The target is a portion of endopeptidase La, the ATP-dependent Lon protease, from Actinomycetes. Its binding site comprises an exposed strand edge, the neighbouring loops and the faces of two helices. A 93-residue minibinder meets this site mainly with its first helix and fourth strand.

Target sequence: MHIHFPAGAVPKDGPSAGVTMTTALASLLSGRQVRTDVAMTGEVSLTGRVLPIGGVKQKLLAAHRAGITTVVIPKRNEPDLDDVPAEILEKLEIHPVTDVRQVLEIALSSADVPVTAAA

Starting binder sequence: SLDDLFDAILSVLKLVYMPAPLKEYLKVIDKLDKALSEFYPEEPPDNVYKPVEENDKYILYRRIIGKGRVVVNIKLVKDGGRYLADLTVYRPQ

The predicted pose of the binder on its target:
Amino acid sequence: MHIHFPAGAVPKDGPSAGVTMTTALASLLSGRQVRTDVAMTGEVSLTGRVLPIGGVKQKLLAAHRAGITTVVIPKRNEPDLDDVPAEILEKLEIHPVTDVRQVLEIALSSADVPVTAAA
Amino acid sequence: SLDDLFDAILSVLKLVYMPAPLKEYLKVIDKLDKALSEFYPEEPPDNVYKPVEENDKYILYRRIIGKGRVVVNIKLVKDGGRYLADLTVYRPQ
Repeated sequence: MHIHFPAGAVPKDGPSAGVTMTTALASLLSGRQVRTDVAMTGEVSLTGRVLPIGGVKQKLLAAHRAGITTVVIPKRNEPDLDDVPAEILEKLEIHPVTDVRQVLEIALSSADVPVTAAA
Repeated sequence: SLDDLFDAILSVLKLVYMPAPLKEYLKVIDKLDKALSEFYPEEPPDNVYKPVEENDKYILYRRIIGKGRVVVNIKLVKDGGRYLADLTVYRPQ
């Protein structure tokens, strides 16, 4: 796996990075795996806040079609869930988050390789 | 901790987007090393202060972590007396 951030390459939405890219970077550096049963969306500000995005309904429908059961979304997108069919919402474990560290705790699965669990 | 690691990652990403003096980059490299020490209990001091390549266009710092499992290249591209970070992270074969 190879991740590259070119010098001075500001994302289209200004100085931020997607939660997926940020999670992949943290996975590479920590040696912890990204959970394959989790979908995530959002932008991460330079202060680590999770910012809202467009198209949450479509992203949840796509995750459901892919058989994914856990989805992380920006807290500020929580009202957009009103547009999603209830039968689909019932099948998803949705985590509204405000900080990227919450994304990492869910997506990097510290429970899969807990540092102290081997005792 | 993942929290400390992520804070270091954010510090590096800020330097990808905004030019800064060299002193600021050295602080961020040190922060990254400290955050990684929990995941990889080696701290070779040469990685903080010794570039692997330096010329008129850039200064390259390389970190090889996890017993060679991950390579981090921080290339400081010269921009009018300041620097922009070009970050590459990969797993060698």

All structures and binding effects here, however plausible, are computed predictions rather than measurements. Each variant is made from, and compared with, the best design so far, called the incumbent. Mutations are always in the binder.

## Variant 1

Q: Do Leu87 to Phe and Thr88 to Asp together raise, lower or preserve predicted binding?

A: They raise it, and this variant becomes the incumbent. Both lie in the fourth strand. Phe87 keeps the backbone hydrogen bond and packing with target Phe5, and also reaches target Leu25. Thr88 only rested against target His2, whereas Asp88 hydrogen-bonds to it and touches target His4 as well. A larger hydrophobic group and an acceptor for histidine are both plausible benefits, but their effects cannot be separated here.

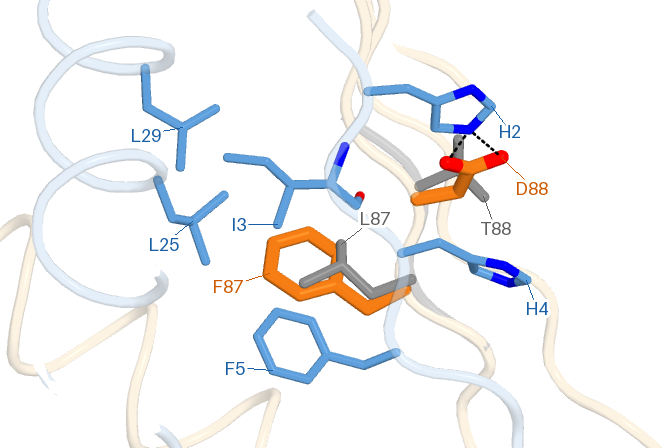
Leu87 to Phe and Thr88 to Asp near target His2, His4, Phe5 and Leu25, with old side chains gray, new ones orange and target residues blue. Each close-up shows one of several predicted models, with close polar atoms joined by dashes; the description keeps to bonds found in a majority of the models.

## Variant 2

Q: With Val70 to Met, is the result predicted to be a stronger or weaker binder?

A: Weaker, so the incumbent stays. Val70, in the third strand, sits against target Leu28, and methionine extends to target Leu29 too. The added reach may not repay the cost of replacing a compact, strand-favoring residue with a flexible one.

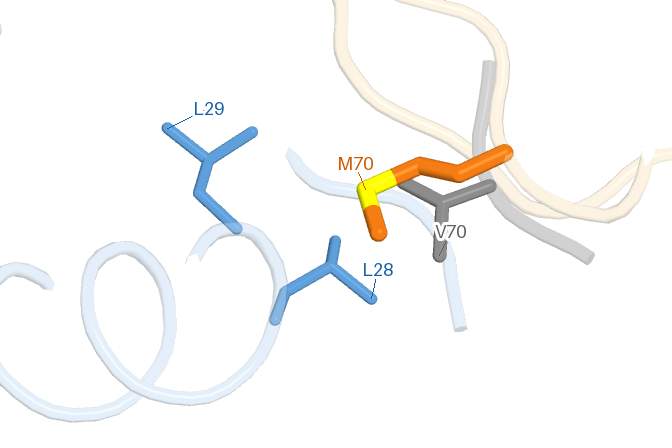
Val70 to Met beside target Leu28 and Leu29.

## Variant 3

Q: Would Leu13 to Gln with Leu84 to Arg be expected to bind any differently from the incumbent?

A: Yes, more weakly, and neither mutation is kept. In the first helix, Gln13 contacts target Phe5 as leucine did. In the fourth strand, Leu84 lay against target Gly8, while arginine only grazes target Ala7 and Gly8. A polar amide may suit the phenyl ring less well than leucine does, although either mutation could be responsible.

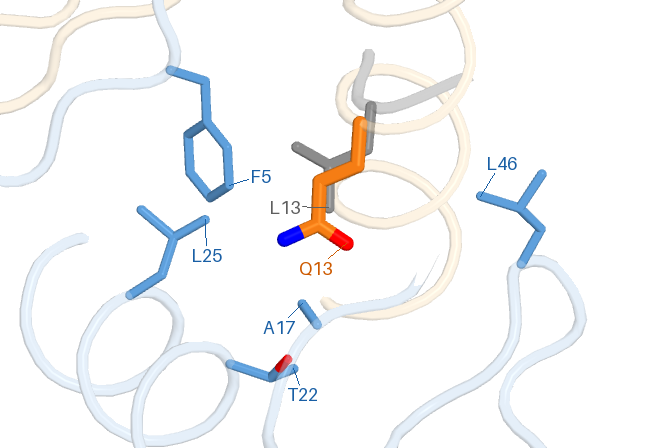
Leu13 to Gln among target Phe5, Thr22, Leu25 and Leu46.

## Variant 4

Q: Does Val72 to Trp raise, lower or preserve modelled binding?

A: It lowers it, and valine stays. This third-strand position goes from brushing target Leu29 to packing against it. However, binder Val89 loses contact with that leucine, and binder Val77 with target Ala7. The bulky indole probably makes room for itself at the expense of other packing.

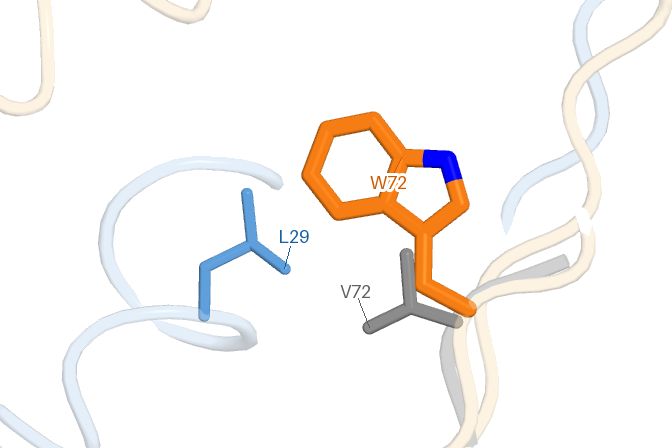
Val72 to Trp beside target Leu29.

## Variant 5

Q: Does Ile65 to Leu make a stronger or weaker binder in the predictions?

A: A weaker one, which is set aside. Ile65, in the second strand, lightly touches target Leu29, whereas leucine makes no consistent contact. Binder Tyr17 gains target Val10, but binder Val70 loses target Leu28. Isoleucine's branching may better support the sheet beside this target helix.

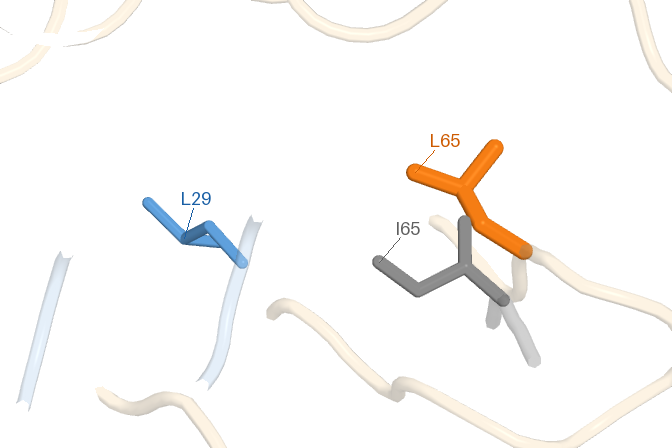
Ile65 to Leu near target Leu29.

## Variant 6

Q: Would Phe6 to Ala change how the design is predicted to bind?

A: Yes, it is predicted to bind far more strongly and becomes the incumbent. Phe6, in the first helix, pressed against target Thr22, Val100, Arg101 and Leu104, while alanine just skims the last three. Along the same helix, binder Leu2 gains contact with target Leu104, binder Leu5 with target Ala26, and binder Leu10 with target Gly48. Binder Asp86 does lose its hydrogen bond to the backbone of target Ala7. The likely explanation is that the ring acted as a wedge, and removing it lets the whole helix settle.

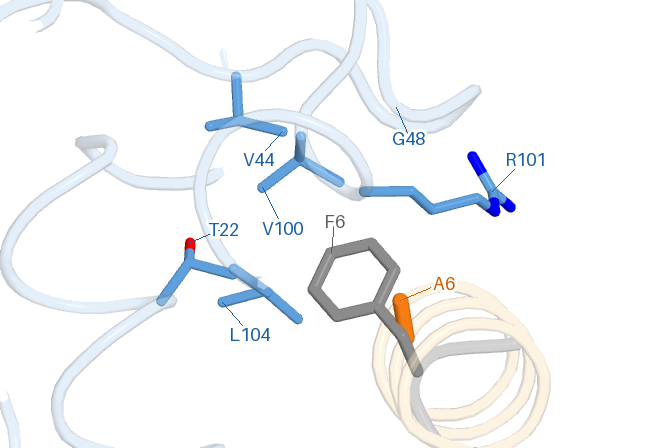
Phe6 to Ala facing target Thr22, Val100, Arg101 and Leu104.

## Variant 7

Q: Is computed binding raised, lowered or preserved by Asp86 to Ser?

A: Preserved, and the incumbent stays. This fourth-strand position gives up its hydrogen bond and packing with target His4 and lies against target Pro6 and Ala7 instead. Binder Asp88 picks up a hydrogen bond to His4 while losing its packing on target His2, so a neighbour may be compensating.

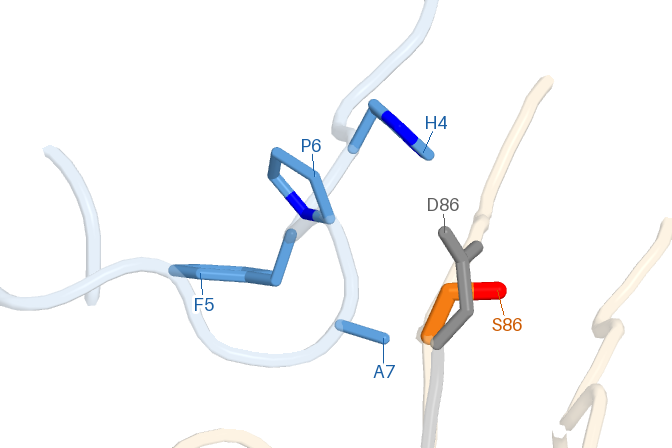
Asp86 to Ser beside target His4, Pro6 and Ala7.

## Variant 8

Q: If Tyr25 to Ala is made, should we expect a stronger or weaker binder?

A: The prediction is stronger, and this becomes the incumbent. Position 25 lies in the binder's second helix, where neither side chain makes lasting contact with the target. The contacts do not explain the gain.

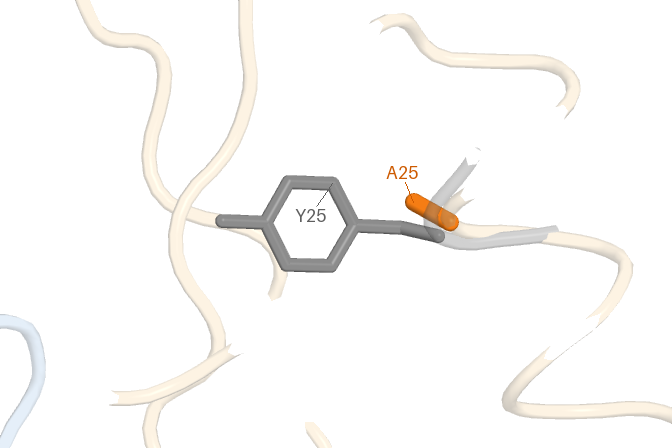
Tyr25 to Ala, with no target residue close enough to be drawn.

## Variant 9

Q: Would Ala6 to Val leave predicted binding any different from the incumbent's?

A: No, essentially no different, so alanine stays. Valine turns light contact with target Arg101 and Leu104 into firmer packing, and binder Tyr17 gains a hydrogen bond to the backbone of target Ser16. In exchange, binder Leu2 loses target Leu104, binder Leu5 loses target Ala26, and the salt bridge from binder Asp7 to target Arg101 disappears. There seems to be room for valine, though hardly for phenylalanine.

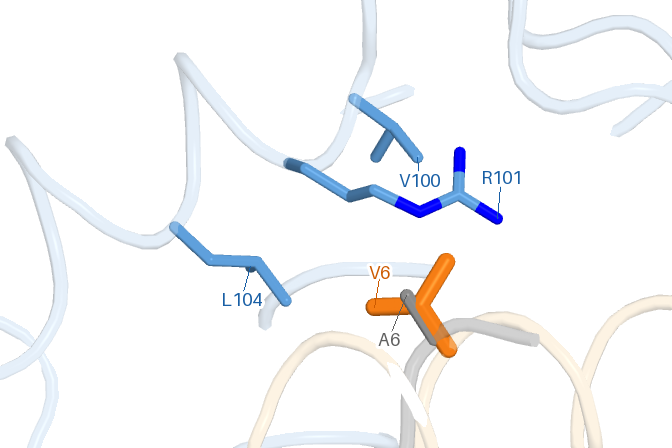
Ala6 to Val facing target Val100, Arg101 and Leu104.

## Variant 10

Q: Do Ala85 to Met and Asp88 to Thr raise, lower or preserve predicted binding?

A: They preserve it and are not carried forward. Either residue at fourth-strand position 85 only skirts target Phe5, Pro6 and Ala7. Thr88 still touches target His2 but lacks aspartate's hydrogen bond to it and contact with target His4. Unless other changes compensate, those interactions appear dispensable.

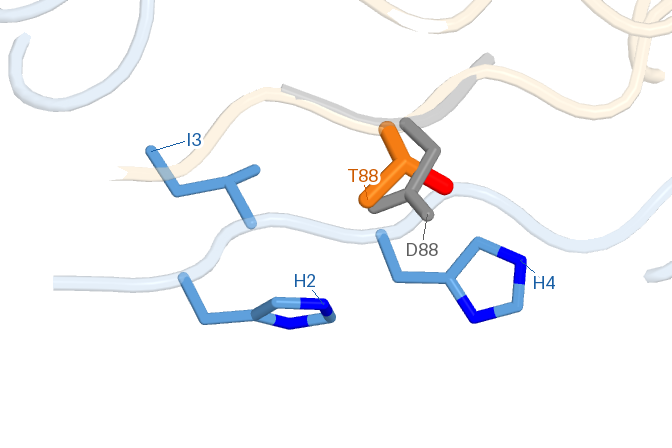
Asp88 to Thr beside target His2, Ile3 and His4.

## Variant 11

Q: Is a design with Val16 to Thr and Tyr40 to Leu modelled as a stronger or weaker binder?

A: Weaker, and the incumbent stands. In the first helix, Thr16 keeps the backbone hydrogen bond with target Gly8 but loses valine's packing on target Phe5. Tyr40, in a binder loop, lay against target Leu29 and hydrogen-bonded to the backbone of target Leu29 and Gly31. Leucine, shorter and without a hydroxyl, retains none of this. Binder Tyr17 also loses target Ala9. Either mutation, or both, could account for the decline.

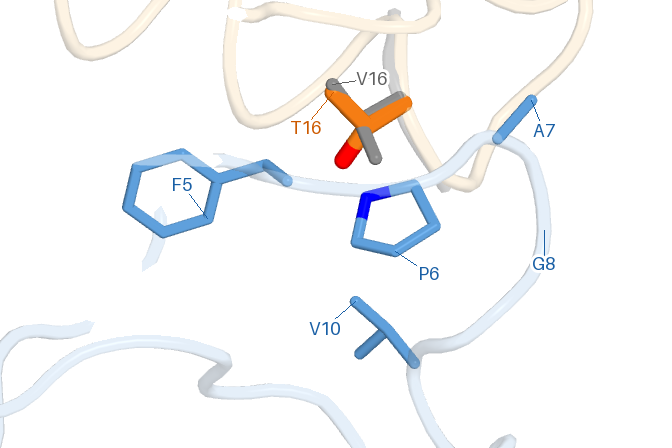
Val16 to Thr near target Phe5, Gly8 and Val10.

## Variant 12

Q: Would Asp86 to Glu make any difference to computed binding?

A: Essentially none, and aspartate stays. The longer acid keeps the hydrogen bond and packing with target His4. It loses the bond to the backbone of target Ala7, which aspartate makes again in the current incumbent, suggesting that this bond contributes little.

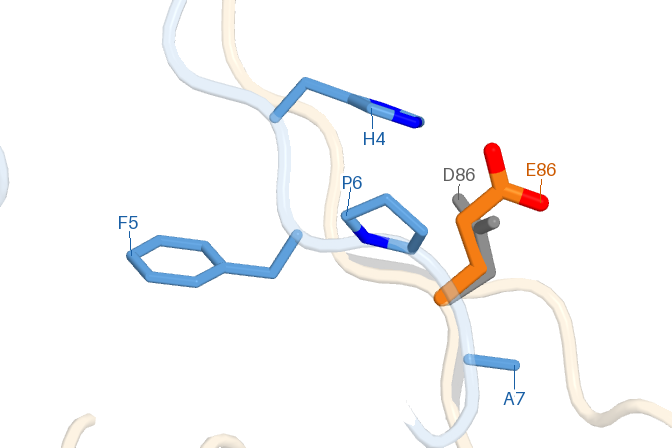
Asp86 to Glu beside target His4 and Ala7.

## Variant 13

Q: Does predicted binding rise, fall or hold with Leu5 to Ile and Ile74 to Leu?

A: It holds, and the incumbent remains. In the first helix, Ile5 keeps leucine's contact with target Ala26 but loses target Leu29 and Ser30. Third-strand position 74 has no regular target contact either way. Binder Tyr17 gains a hydrogen bond to the backbone of target Ser16, which may offset the lost packing.

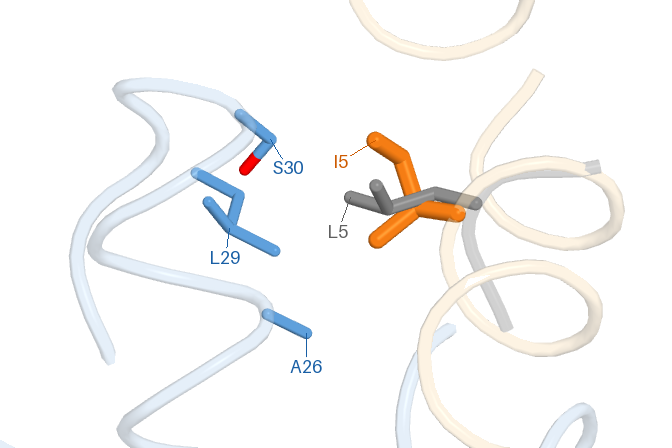
Leu5 to Ile near target Ala26, Leu29 and Ser30.

## Variant 14

Q: Do Leu10 to Ser and Tyr17 to Ala give a stronger or weaker predicted binder?

A: Neither; it is comparable to the incumbent, which stays. Both mutations shrink first-helix side chains. Leu10 rested on target Gly48, which serine only brushes. Tyr17 spread across target Ala9, Val10, Pro11, Pro15 and Leu46, of which alanine keeps Val10 and Leu46. Meanwhile, binder Leu13, Val16 and Met18 gain contacts with target Ser16, Val10 and Lys12, respectively. The helix and target loop may rearrange to fill the vacated space.

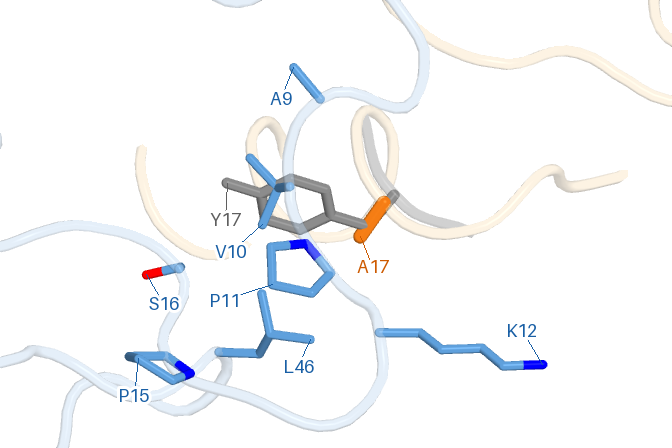
Tyr17 to Ala among target Val10, Pro11, Pro15 and Leu46.

## Variant 15

Q: Is Phe39 to Leu expected to make the design bind any differently?

A: No, much the same, and phenylalanine stays. Both side chains at this second-helix position lie against target Ser30, so an aromatic ring seems unnecessary. Binder Tyr17 and Tyr40 gain hydrogen bonds to the target backbone, while binder Leu2 loses target Leu104.

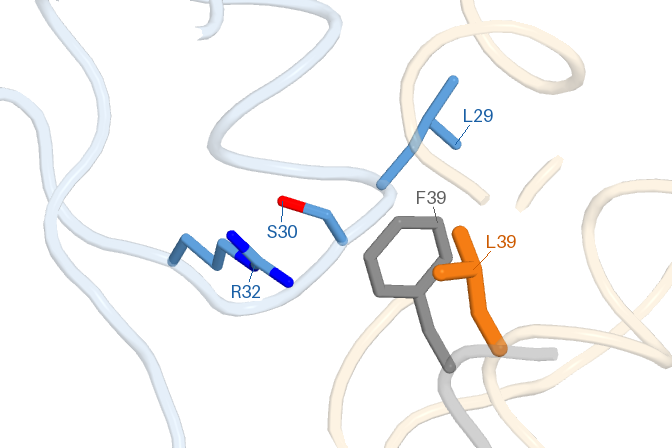
Phe39 to Leu beside target Leu29, Ser30 and Arg32.

## Variant 16

Q: Does Asp88 to Asn raise, lower or preserve modelled binding?

A: It preserves it, leaving the incumbent in place. Like aspartate, the neutral amide hydrogen-bonds to target His2 and packs against target His2 and His4. A negative charge does not appear to be needed here.

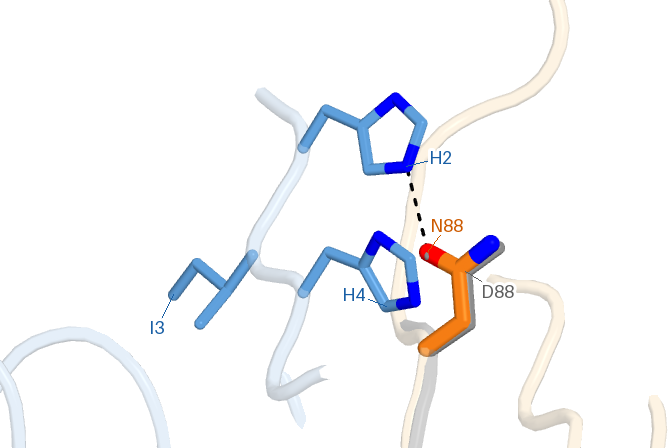
Asp88 to Asn beside target His2 and His4.

## Variant 17

Q: With Leu84 to Arg alone, is the binder predicted to be stronger or weaker?

A: Neither, so leucine stays. In this incumbent Leu84 scarcely reaches target Ala7 and Gly8, and arginine's closer packing on them brings no evident benefit. This points to Leu13 to Gln as the likelier cause of the decline in variant 3, although the incumbent has changed since then.

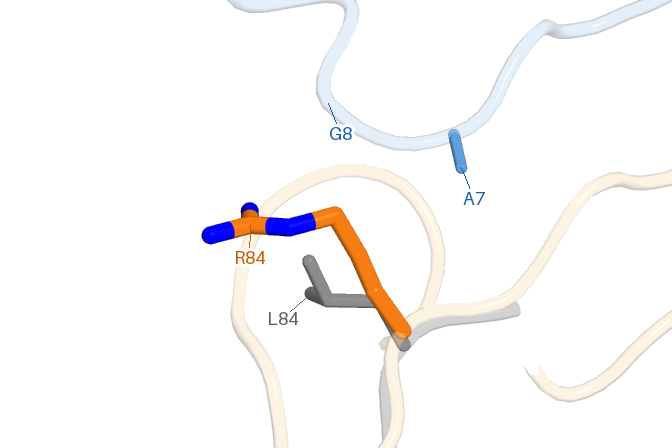
Leu84 to Arg near target Ala7 and Gly8.

## Variant 18

Q: Would Val77 to Ile with Asp88 to Ser alter predicted binding?

A: Not appreciably, and neither is kept. In the third strand, Ile77 only grazes target Ala7, where valine packed. Ser88 keeps contact with target His4 but loses target His2, again suggesting that position 88 is tolerant.

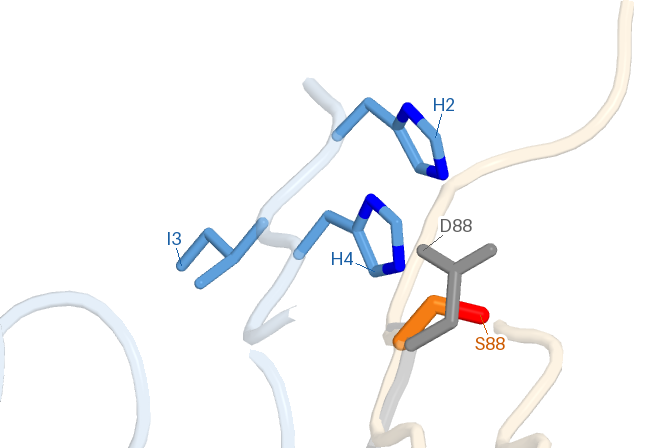
Asp88 to Ser beside target His2, Ile3 and His4.

## The best design

The best design is variant 8, which carries Phe6 to Ala, Tyr25 to Ala, Leu87 to Phe and Thr88 to Asp. Its predicted binding is far better than the starting design's, and its interface is modelled with confidence.

Final binder sequence: SLDDLADAILSVLKLVYMPAPLKEALKVIDKLDKALSEFYPEEPPDNVYKPVEENDKYILYRRIIGKGRVVVNIKLVKDGGRYLADFDVYRPQ

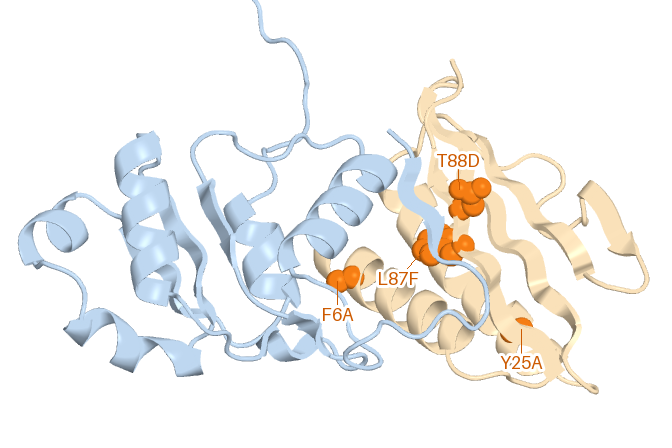
The final complex, with the target pale blue, the binder pale orange and the side chains that differ from the start as orange spheres.

## What this target wants

The predictions favor a strand paired with the target's exposed edge, with backbone hydrogen bonds from binder positions 87, 89 and 91 to target Phe5, Ile3 and Met1. Hydrophobic Phe87 and Val89 supply the binder's packing there, although Phe87 is never tested alone. Binder positions 86 and 88, facing the target histidines, accept several polar side chains.

In the binder's first helix, the predictions most clearly favor a small residue at position 6, alanine or valine. Around it, Leu2, Leu5 and Ile9 provide hydrophobic packing, and Asp7 pairs with target Arg101. Binder positions 13 and 16 probably do best staying nonpolar against target Phe5, and binder Tyr40 offers a hydroxyl to the target backbone, though the evidence for all three comes from paired mutations. Alanine is also favored at binder position 25, for reasons that remain unclear.

Near target Leu28 and Leu29, the predictions favor the binder's compact, beta-branched Ile65, Val70 and Val72 over leucine, methionine and tryptophan, respectively. Above all, they argue against bulk that gains contacts for one side chain while costing its neighbours theirs.